# Reading a two-helix binder against an ArnR1-like winged helix domain

The target was the ArnR1-like winged helix-turn-helix domain-containing protein from *Methanobrevibacter*.

Target sequence: MDEKEMYEILGYIKISPYRTETLKAINNELKMPSEIAKEINISTSQVSAALSDLKKKNLVICVNEEVRKGRLYKCTDLGKEILKKI

Starting binder: NLKEVEEKIKKLKKQIKLSKIVIRKYKKMLKEVEEELKEVEASGGSSEEAKKLKKEVRDEKENVRDNKELLKKYKRKLKKYKKKRKKLKKSQ

Computed backbone of the complex, before any changes:
Amino acid sequence: MDEKEMYEILGYIKISPYRTETLKAINNELKMPSEIAKEINISTSQVSAALSDLKKKNLVICVNEEVRKGRLYKCTDLGKEILKKI
Amino acid sequence: NLKEVEEKIKKLKKQIKLSKIVIRKYKKMLKEVEEELKEVEASGGSSEEAKKLKKEVRDEKENVRDNKELLKKYKRKLKKYKKKRKKLKKSQ
Repeated sequence: MDEKEMYEILGYIKISPYRTETLKAINNELKMPSEIAKEINISTSQVSAALSDLKKKNLVICVNEEVRKGRLYKCTDLGKEILKKI
Repeated sequence: NLKEVEEKIKKLKKQIKLSKIVIRKYKKMLKEVEEELKEVEASGGSSEEAKKLKKEVRDEKENVRDNKELLKKYKRKLKKYKKKRKKLKKSQ
């Protein structure tokens, strides 16, 4: 990834407290949206929206997408690099 | 073709590894909620708290069950694609 793309991703994350705090709350762990919501004191739907945004930028992945409930998320390698800079 | 099959095998192996980690997490969460329920019932905690924890125990049991079934599905798919790869290599 080039330097320009990295700065664009950083801006995309930093402009949104929900994106920023959601990514930080996952950190190097495996968490579900309700765990994150409780930790950062926002609604689960707000966390789910932030997770969708982060997933579009390849910063997080869902490790069990095929289940109907209890989906768990982790940071990608790129997500971990972004964590170091925010 | 063979390249596509190899890519599917690689992806399935990664999914299986991740599924095992997911199952371990839910098993740990189940154990924690079960222990919390025992403590509430032993200490005379409220029936509302016990009812809430009983629901959480059921939810975590479902999470373990569902992810175990997903793991079985990935293992069956992996076996299928490994057989397909073997056939393609023989028909070069």

Structures and outcomes alike were computed: a structure prediction model scored each interface, and no assay was run.

## The middle of the binder's first helix

The first variant combined two neighboring replacements in the binder's first helix: lysine 25 to isoleucine and tyrosine 26 to leucine. In the parent, here the starting design, Lys25 formed a salt bridge with target Glu35, hydrogen-bonded to the backbone of target Leu30, and lay against target Leu30 and Leu72. Tyr26 hydrogen-bonded to the backbone of target Gly70 and packed against Gly70 and Leu72.

According to the prediction, the pair made the binder worse at holding the target, so the parent stayed. The model found no reliable placement for the variant, leaving its new contacts unreadable. One likely factor was that neither isoleucine nor leucine could supply the charge or polar group that was removed.

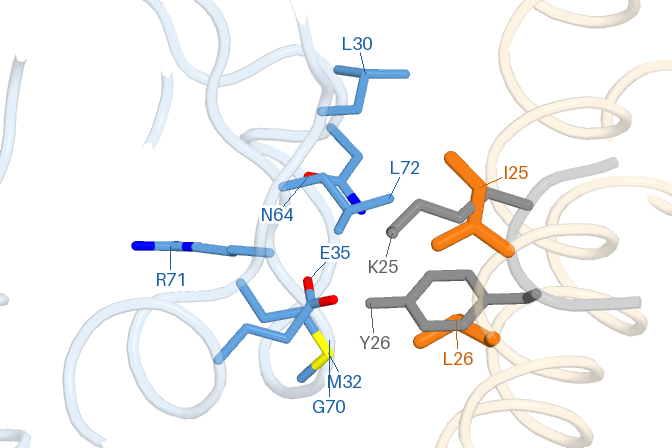
Lysine 25 to isoleucine and tyrosine 26 to leucine, with the old side chains gray, the new ones orange and the target's residues, including Leu30, Glu35, Gly70 and Leu72, blue. These views use one predicted model apiece and draw its polar contacts as dashes; the text goes by what most predictions agree on, which may be fewer bonds.

The next variant, built on the same parent, carried valine 22 to tyrosine, lysine 25 to threonine and tyrosine 26 to aspartate. Val22, one helical turn before Tyr26, packed against target Val63 and Leu72. Lys25 and Tyr26 made the contacts just described.

The model said that this trio greatly weakened the interface with the target, and the parent was kept. The variant had no dependable pose from which to read contacts. Aspartate probably suited the greasy surface of Leu72 poorly, though the three effects could not be separated.

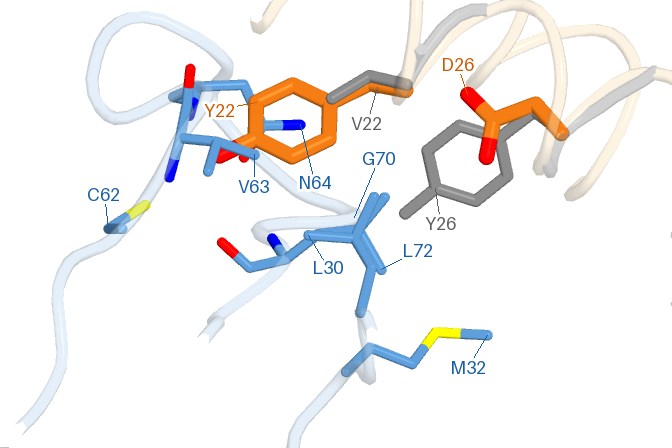
Valine 22 to tyrosine and tyrosine 26 to aspartate, with the variant laid onto the parent's pose near target Val63, Gly70 and Leu72.

Another variant paired methionine 29 to leucine, in the first helix, with glutamate 69 to alanine, in the second. Met29 packed against target Met32, while Glu69 had no steady contact with the target.

From what the model said, the pair likely diminished binding, and the parent remained in place. The variant's position was too uncertain to show what replaced the old contact. Leucine is hydrophobic, as methionine is, so the known contacts did not explain the loss.

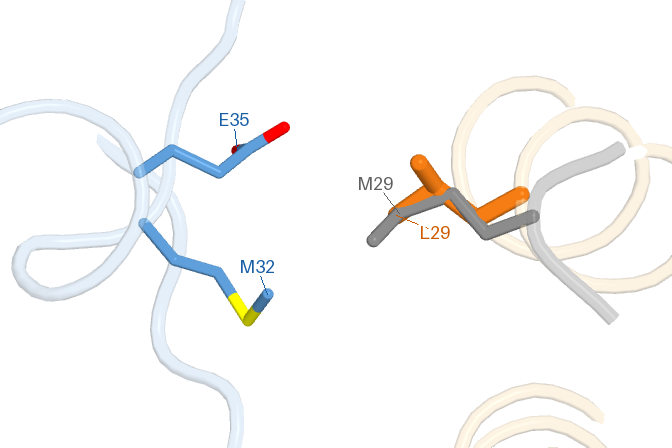
Methionine 29 to leucine, shown with target Met32 and Glu35.

## Both helices along the target's loops and strand

Here the replacements were leucine 18 to lysine and tyrosine 26 to arginine in the first helix, and aspartate 59 to tryptophan in the second. Leu18 packed against target Val63, Tyr26 held Gly70 and Leu72, and Asp59 formed a salt bridge with target Lys69.

This triple variant showed far poorer predicted binding, and the parent was retained. No trustworthy arrangement emerged, so the new side chains could not be assigned partners. A likely contribution came from placing a charged lysine where a hydrophobic leucine had met a valine, but the other two replacements may have mattered as much.

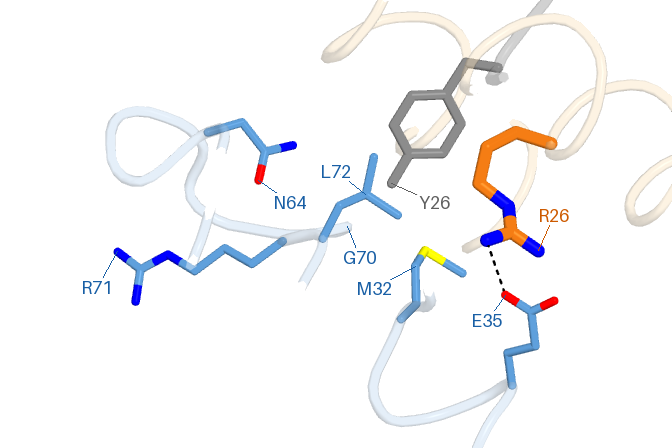
Tyrosine 26 to arginine, shown with target Met32, Glu35, Gly70 and Leu72 among its neighbors.

The following variant had leucine 18 to glycine, lysine 25 to methionine and lysine 73 to threonine. Leu18 touched target Val63. Lys25 reached Leu30, Glu35 and Leu72, and Lys73, in the second helix, formed a salt bridge with target Glu66.

According to the prediction, these replacements made the binder much worse at holding the target, and the parent carried on. Its contacts were again unresolved. The variant gave up two positive charges that had faced target glutamates, a plausible part of the cost alongside the loss of leucine's side chain.

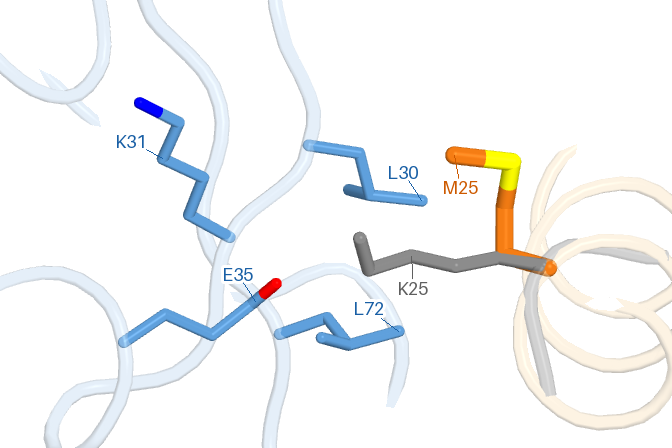
Lysine 25 to methionine, with the variant laid onto the parent's pose near target Leu30, Glu35 and Leu72.

The next three replacements were lysine 11 to arginine and glutamate 36 to glutamine in the first helix, and aspartate 66 to glutamate in the second. Neither Lys11 nor Glu36 had a steady target contact, and Asp66 only grazed target Val67.

The model said that the trio strengthened the interface with the target by a wide margin, and this variant became the new parent. The binder shifted on the target. Arg11 still had no steady contact, Gln36 came marginally close to target Lys38, and the new Glu66 sat at the edge of target Lys69.

Elsewhere, binder Gln15 gained a hydrogen bond to target Glu66, while Leu18 and Ile21 packed against Leu72. Val22 lost Val63, Lys25 lost its packing on Leu30, and Tyr26 lost Leu72. The added hydrophobic contacts with Leu72 may have helped, but no single replacement could be credited.

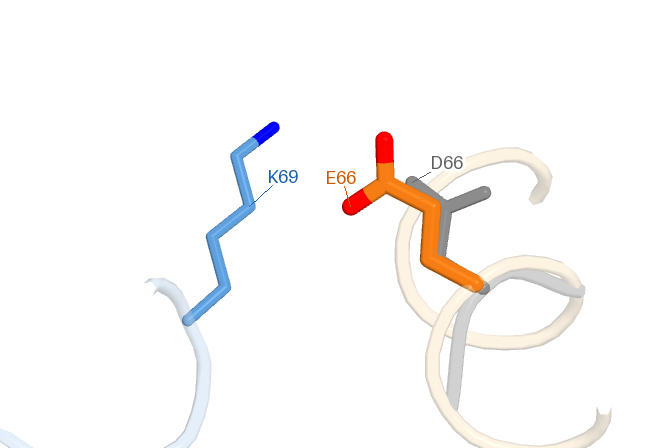
Aspartate 66 to glutamate beside target Lys69, with the old binder laid onto the new pose.

## Around target Lys69, Gly70 and Leu72

On this new parent, the replacements were valine 22 to isoleucine, tyrosine 26 to tryptophan and asparagine 67 to valine. Val22 now packed against target Gly70 and Leu72. Tyr26 packed against Met32 and Gly70 and hydrogen-bonded to Gly70's backbone, while Asn67, in the second helix, lightly met Lys69.

From what the model said, the trio likely had no real effect on binding, so the parent was unchanged. Ile22 kept both of valine's contacts. Trp26 kept Met32 and Gly70 and added Lys69, but lost the hydrogen bond; Val67 had no steady partner.

Binder Glu66 gained a salt bridge with Lys69, while Ile21 lost Leu72. The similar character of the new side chains at 22 and 26 probably limited the disturbance.

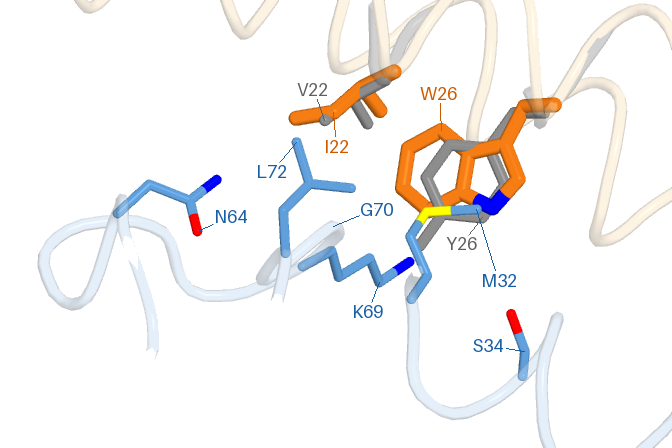
Valine 22 to isoleucine and tyrosine 26 to tryptophan, shown with target Met32, Lys69, Gly70 and Leu72.

The next variant carried alanine 42 to glycine, near the end of the first helix, and asparagine 67 to serine in the second. Ala42 had no steady target contact, and Asn67 had only its light touch on Lys69.

The pair showed better predicted binding, and the variant became the parent. Neither Gly42 nor Ser67 held a steady contact. Binder Gln15 now also packed against target Glu66, and binder Glu66 formed a salt bridge with Lys69, while Tyr26 lost its contacts with Gly70.

Opposite charges made the salt bridge a reasonable contributor. It could not be the whole explanation, because it had also appeared in the valine 67 variant without a gain.

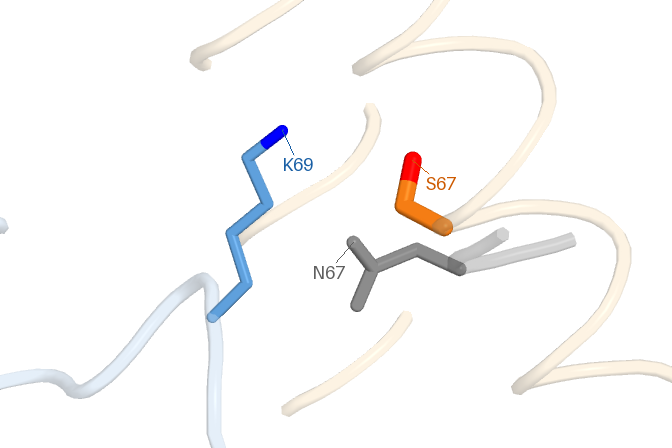
Asparagine 67 to serine, shown with target Lys69.

Attention then moved to the binder's start: asparagine 1 to glycine in the leading loop, and glutamate 7 to alanine and lysine 10 to arginine in the first helix. None of the three old residues had a steady target contact.

According to the prediction, the trio made the binder no better or worse at holding the target, and the parent stood. The new residues had no steady contacts either, which probably explained the small effect.

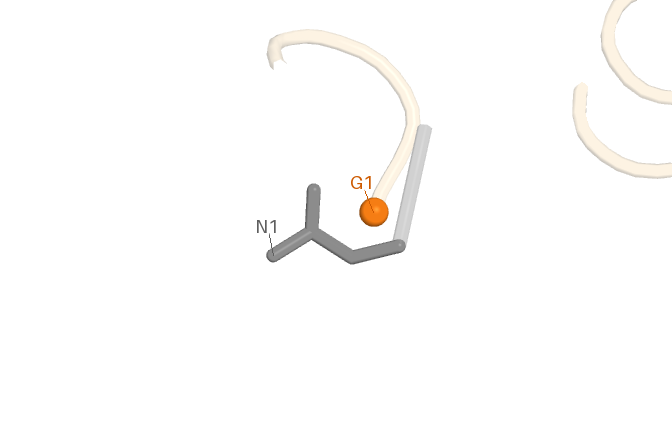
Asparagine 1 to glycine, with no target residue close enough to be drawn.

Another variant combined valine 22 to isoleucine with asparagine 63 to serine and glutamate 66 to methionine, both in the second helix. Val22 packed against target Gly70 and Leu72, Asn63 hydrogen-bonded to Lys69, and binder Glu66 formed its salt bridge with the same lysine.

The model said that the trio severely weakened the interface with the target, and the parent was kept. Ile22 preserved valine's contacts and Ser63 preserved the hydrogen bond, but Met66 only skimmed Lys69, and Ile21 lost Leu72. The missing negative charge at position 66 was the likeliest culprit, though the variant did not isolate it.

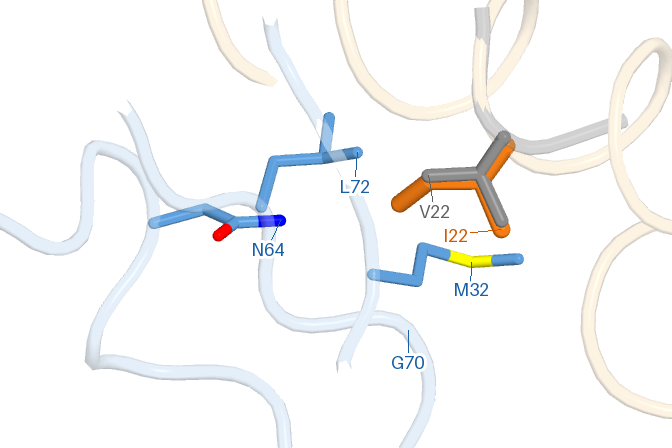
Valine 22 to isoleucine, shown with target Met32, Asn64, Gly70 and Leu72.

## Valine 22 and the face of the second helix

Two first-helix replacements came next: glutamate 4 to lysine and valine 22 to serine. Glu4 had no steady target contact, while Val22 packed against Gly70 and Leu72.

From what the model said, the pair likely had no appreciable effect on binding, and the parent stayed. Lys4 remained without a steady partner. Ser22 lost Leu72 but kept Gly70 and hydrogen-bonded to its backbone. Tyr26 also regained contact with Gly70, while Gln15 no longer packed against target Glu66. The new polar contact may have offset the lost hydrophobic one.

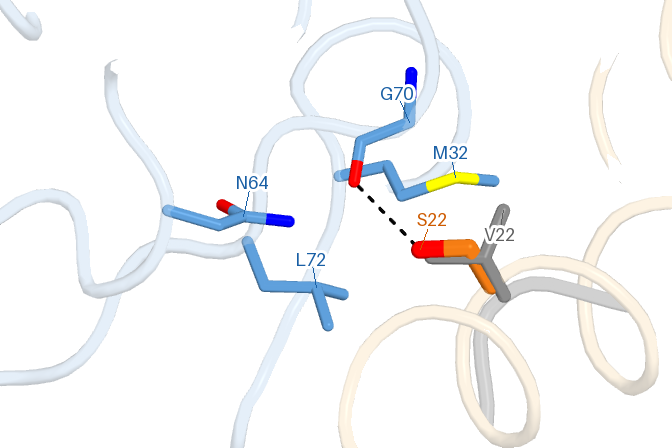
Valine 22 to serine in the variant that also carried glutamate 4 to lysine, shown with target Gly70 and Leu72 among its neighbors.

Valine 22 to serine then appeared with tyrosine 74 to phenylalanine and lysine 90 to alanine, both in the second helix. Val22 had its usual contacts with Gly70 and Leu72, Tyr74 lightly met target Glu66 and Val67, and Lys90 had no steady contact.

This variant showed essentially unchanged predicted binding, and the parent was retained. Ser22 made the same polar contact with Gly70's backbone, Phe74 packed against Val67, and Ala90 touched nothing steadily. Arg11 gained a salt bridge with target Glu66, while Glu32 lost its own with Lys38. These gains and losses may have balanced.

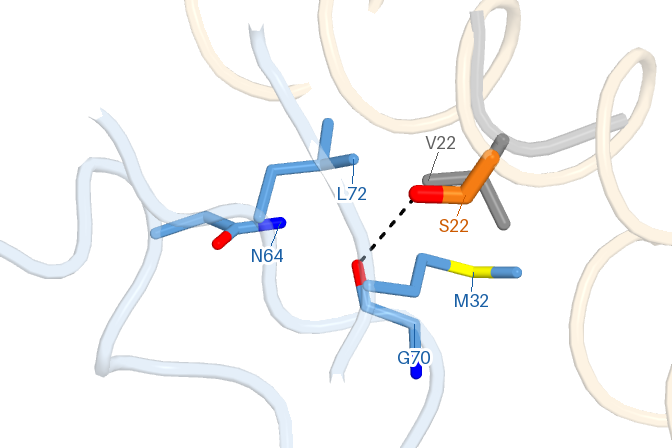
Valine 22 to serine in the variant that also carried tyrosine 74 to phenylalanine and lysine 90 to alanine, shown with target Gly70 and Leu72 among its neighbors.

The next pair was asparagine 63 to histidine and glutamate 66 to phenylalanine. In the parent, both old residues engaged target Lys69, Asn63 by a hydrogen bond and Glu66 by a salt bridge.

According to the prediction, the pair made the binder worse at holding the target, and the parent held its place. His63 and Phe66 each made only slight contact with Lys69, although Tyr26 regained packing on Gly70. Phenylalanine's lack of charge offered a likely reason, with histidine's share unresolved.

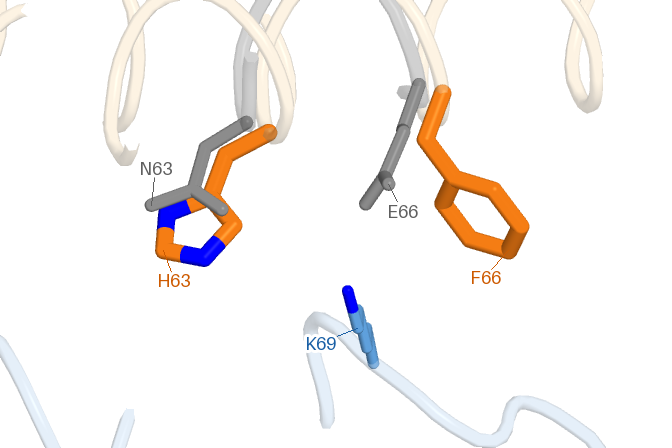
Asparagine 63 to histidine and glutamate 66 to phenylalanine, shown with target Lys69.

## Where the helices meet Leu72, Glu66 and Met32

Isoleucine 21 to threonine, in the first helix, was combined with glutamate 66 to histidine, in the second. Ile21 packed against target Leu72, and binder Glu66 held Lys69.

The model said that the pair greatly weakened the interface with the target, and the parent remained. The binder shifted: Thr21 came only slightly near Leu30, and His66 edged toward target Glu66 and Val67. Tyr26 gained hydrogen bonds to Asn64 and Gly70's backbone, plus packing on Leu72, but Gln15 lost target Glu66 and Leu18 lost Leu72.

Threonine's smaller hydrophobic surface and the lost charge at 66 were both plausible causes.

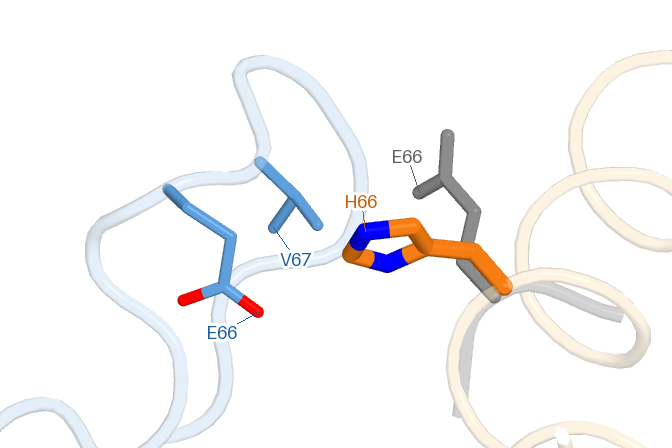
Glutamate 66 to histidine near target Glu66 and Val67, with the old binder laid onto the new pose.

Tyrosine 26 to arginine was then tried with tyrosine 74 to glutamate. In the current parent, Tyr26 packed against Met32, and Tyr74 lightly touched target Glu66 and Val67.

From what the model said, the pair likely had little or no effect on binding, so the parent was unchanged. Arg26 still packed against Met32, Glu74 had no steady contact, and Leu18 gained packing on Asn64. Arginine's long side chain probably preserved enough of the contact with Met32.

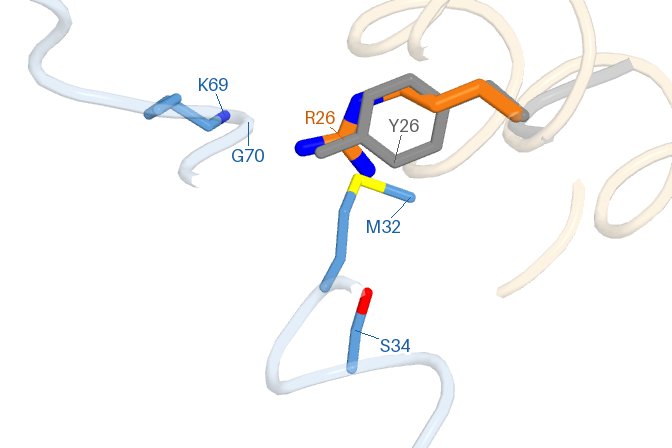
Tyrosine 26 to arginine in the variant that also carried tyrosine 74 to glutamate, shown with target Met32, Ser34, Lys69 and Gly70.

Three second-helix replacements followed: glutamate 66 to methionine, leucine 70 to lysine and tyrosine 74 to leucine. Binder Glu66 held Lys69, Leu70 grazed Val67, and Tyr74 lightly met target Glu66 and Val67.

The trio showed far poorer predicted binding, and the parent was kept. The pose shifted. Lys70 formed a salt bridge with target Glu66 and a hydrogen bond to Val63's backbone, Met66 packed against target Glu66 and Val67, and Leu74 had no steady contact.

Tyr26 gained contacts with Asn64, Gly70 and Leu72, but Gln15 lost target Glu66 and Leu18 lost Leu72. The new salt bridge evidently did not make up for the other changes, among them the lost charge at 66.

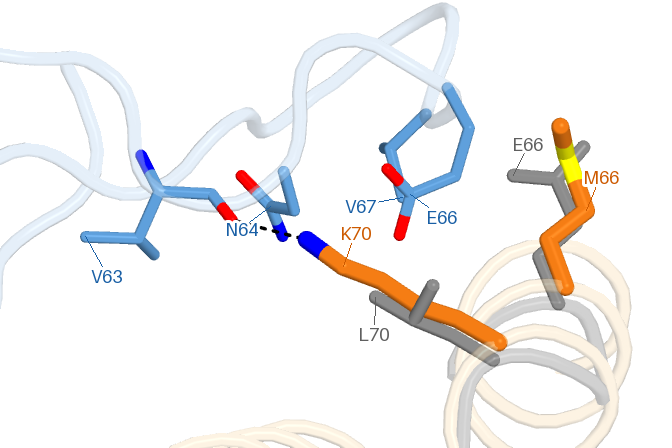
Leucine 70 to lysine and glutamate 66 to methionine near target Val63, Glu66 and Val67, with the old binder laid onto the new pose.

Tyrosine 26 to leucine was paired with glutamate 32 to aspartate, both in the first helix. Tyr26 packed against Met32, and Glu32 formed a salt bridge with target Lys38.

According to the prediction, the pair made the binder worse at holding the target, and the parent stayed. Leu26 still packed against Met32 and Asp32 kept the salt bridge, so the listed contacts did not explain the decline.

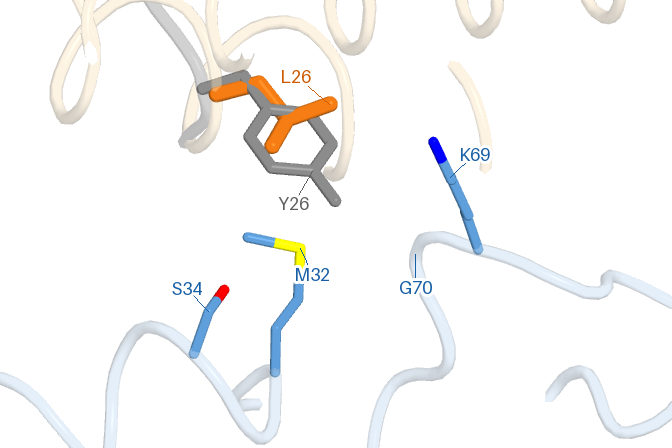
Tyrosine 26 to leucine, shown with target Met32, Ser34, Lys69 and Gly70.

## The resulting design

The best design was therefore the parent carrying arginine 11, glutamine 36, glycine 42, glutamate 66 and serine 67. Its predicted binding was far better than that of the starting binder.

Final sequence: NLKEVEEKIKRLKKQIKLSKIVIRKYKKMLKEVEEQLKEVEGSGGSSEEAKKLKKEVRDEKENVRESKELLKKYKRKLKKYKKKRKKLKKSQ

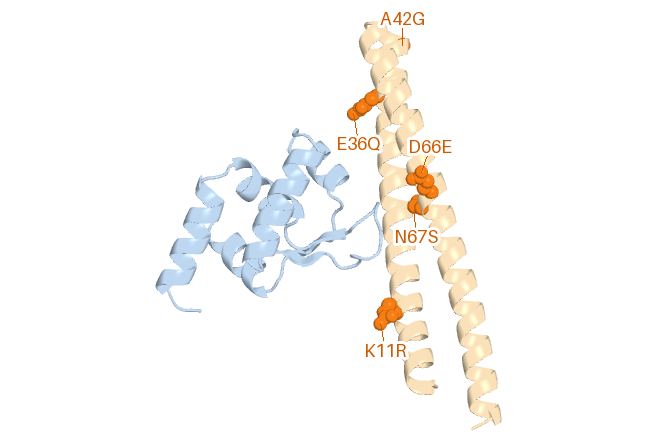
The whole final complex, with the target pale blue, the binder pale orange and the side chains that differ from the start shown as orange spheres.

## What this target wants from a binder

The predictions favored a hydrophobic strip on the first helix, with Leu18, Ile21 and Val22 facing target Leu72 and its surroundings. Lysine or glycine at 18 and threonine at 21 appeared only in much weaker combinations. Position 22 was more forgiving: serine was tolerated in two combinations, and isoleucine in one of two.

Lys25 was best left as lysine, able to pair with target Glu35 and reach Leu30's backbone. Isoleucine, threonine and methionine there all came in losing groups. At 26, the predictions favored tyrosine, with tryptophan tolerated and arginine tolerated only in the later pose. Leucine came in two losing pairs and aspartate in one losing trio. Met29 packed near Ser34 and Glu35 in the final design, and its one replacement, leucine, came in a losing pair.

On the second helix, the clearest preference was a negative charge at 66, facing target Lys69. Methionine, phenylalanine and histidine all appeared in weaker variants, though always with other replacements. Asn63 supported the same lysine through a hydrogen bond, and Glu32 on the first helix paired with Lys38.

The predictions advised against removing these charges, putting polar or charged groups into the Leu72 strip, or counting on one new salt bridge to rescue a disturbed interface. They left more freedom at positions without steady contacts, such as 1, 4, 7, 10 and 90.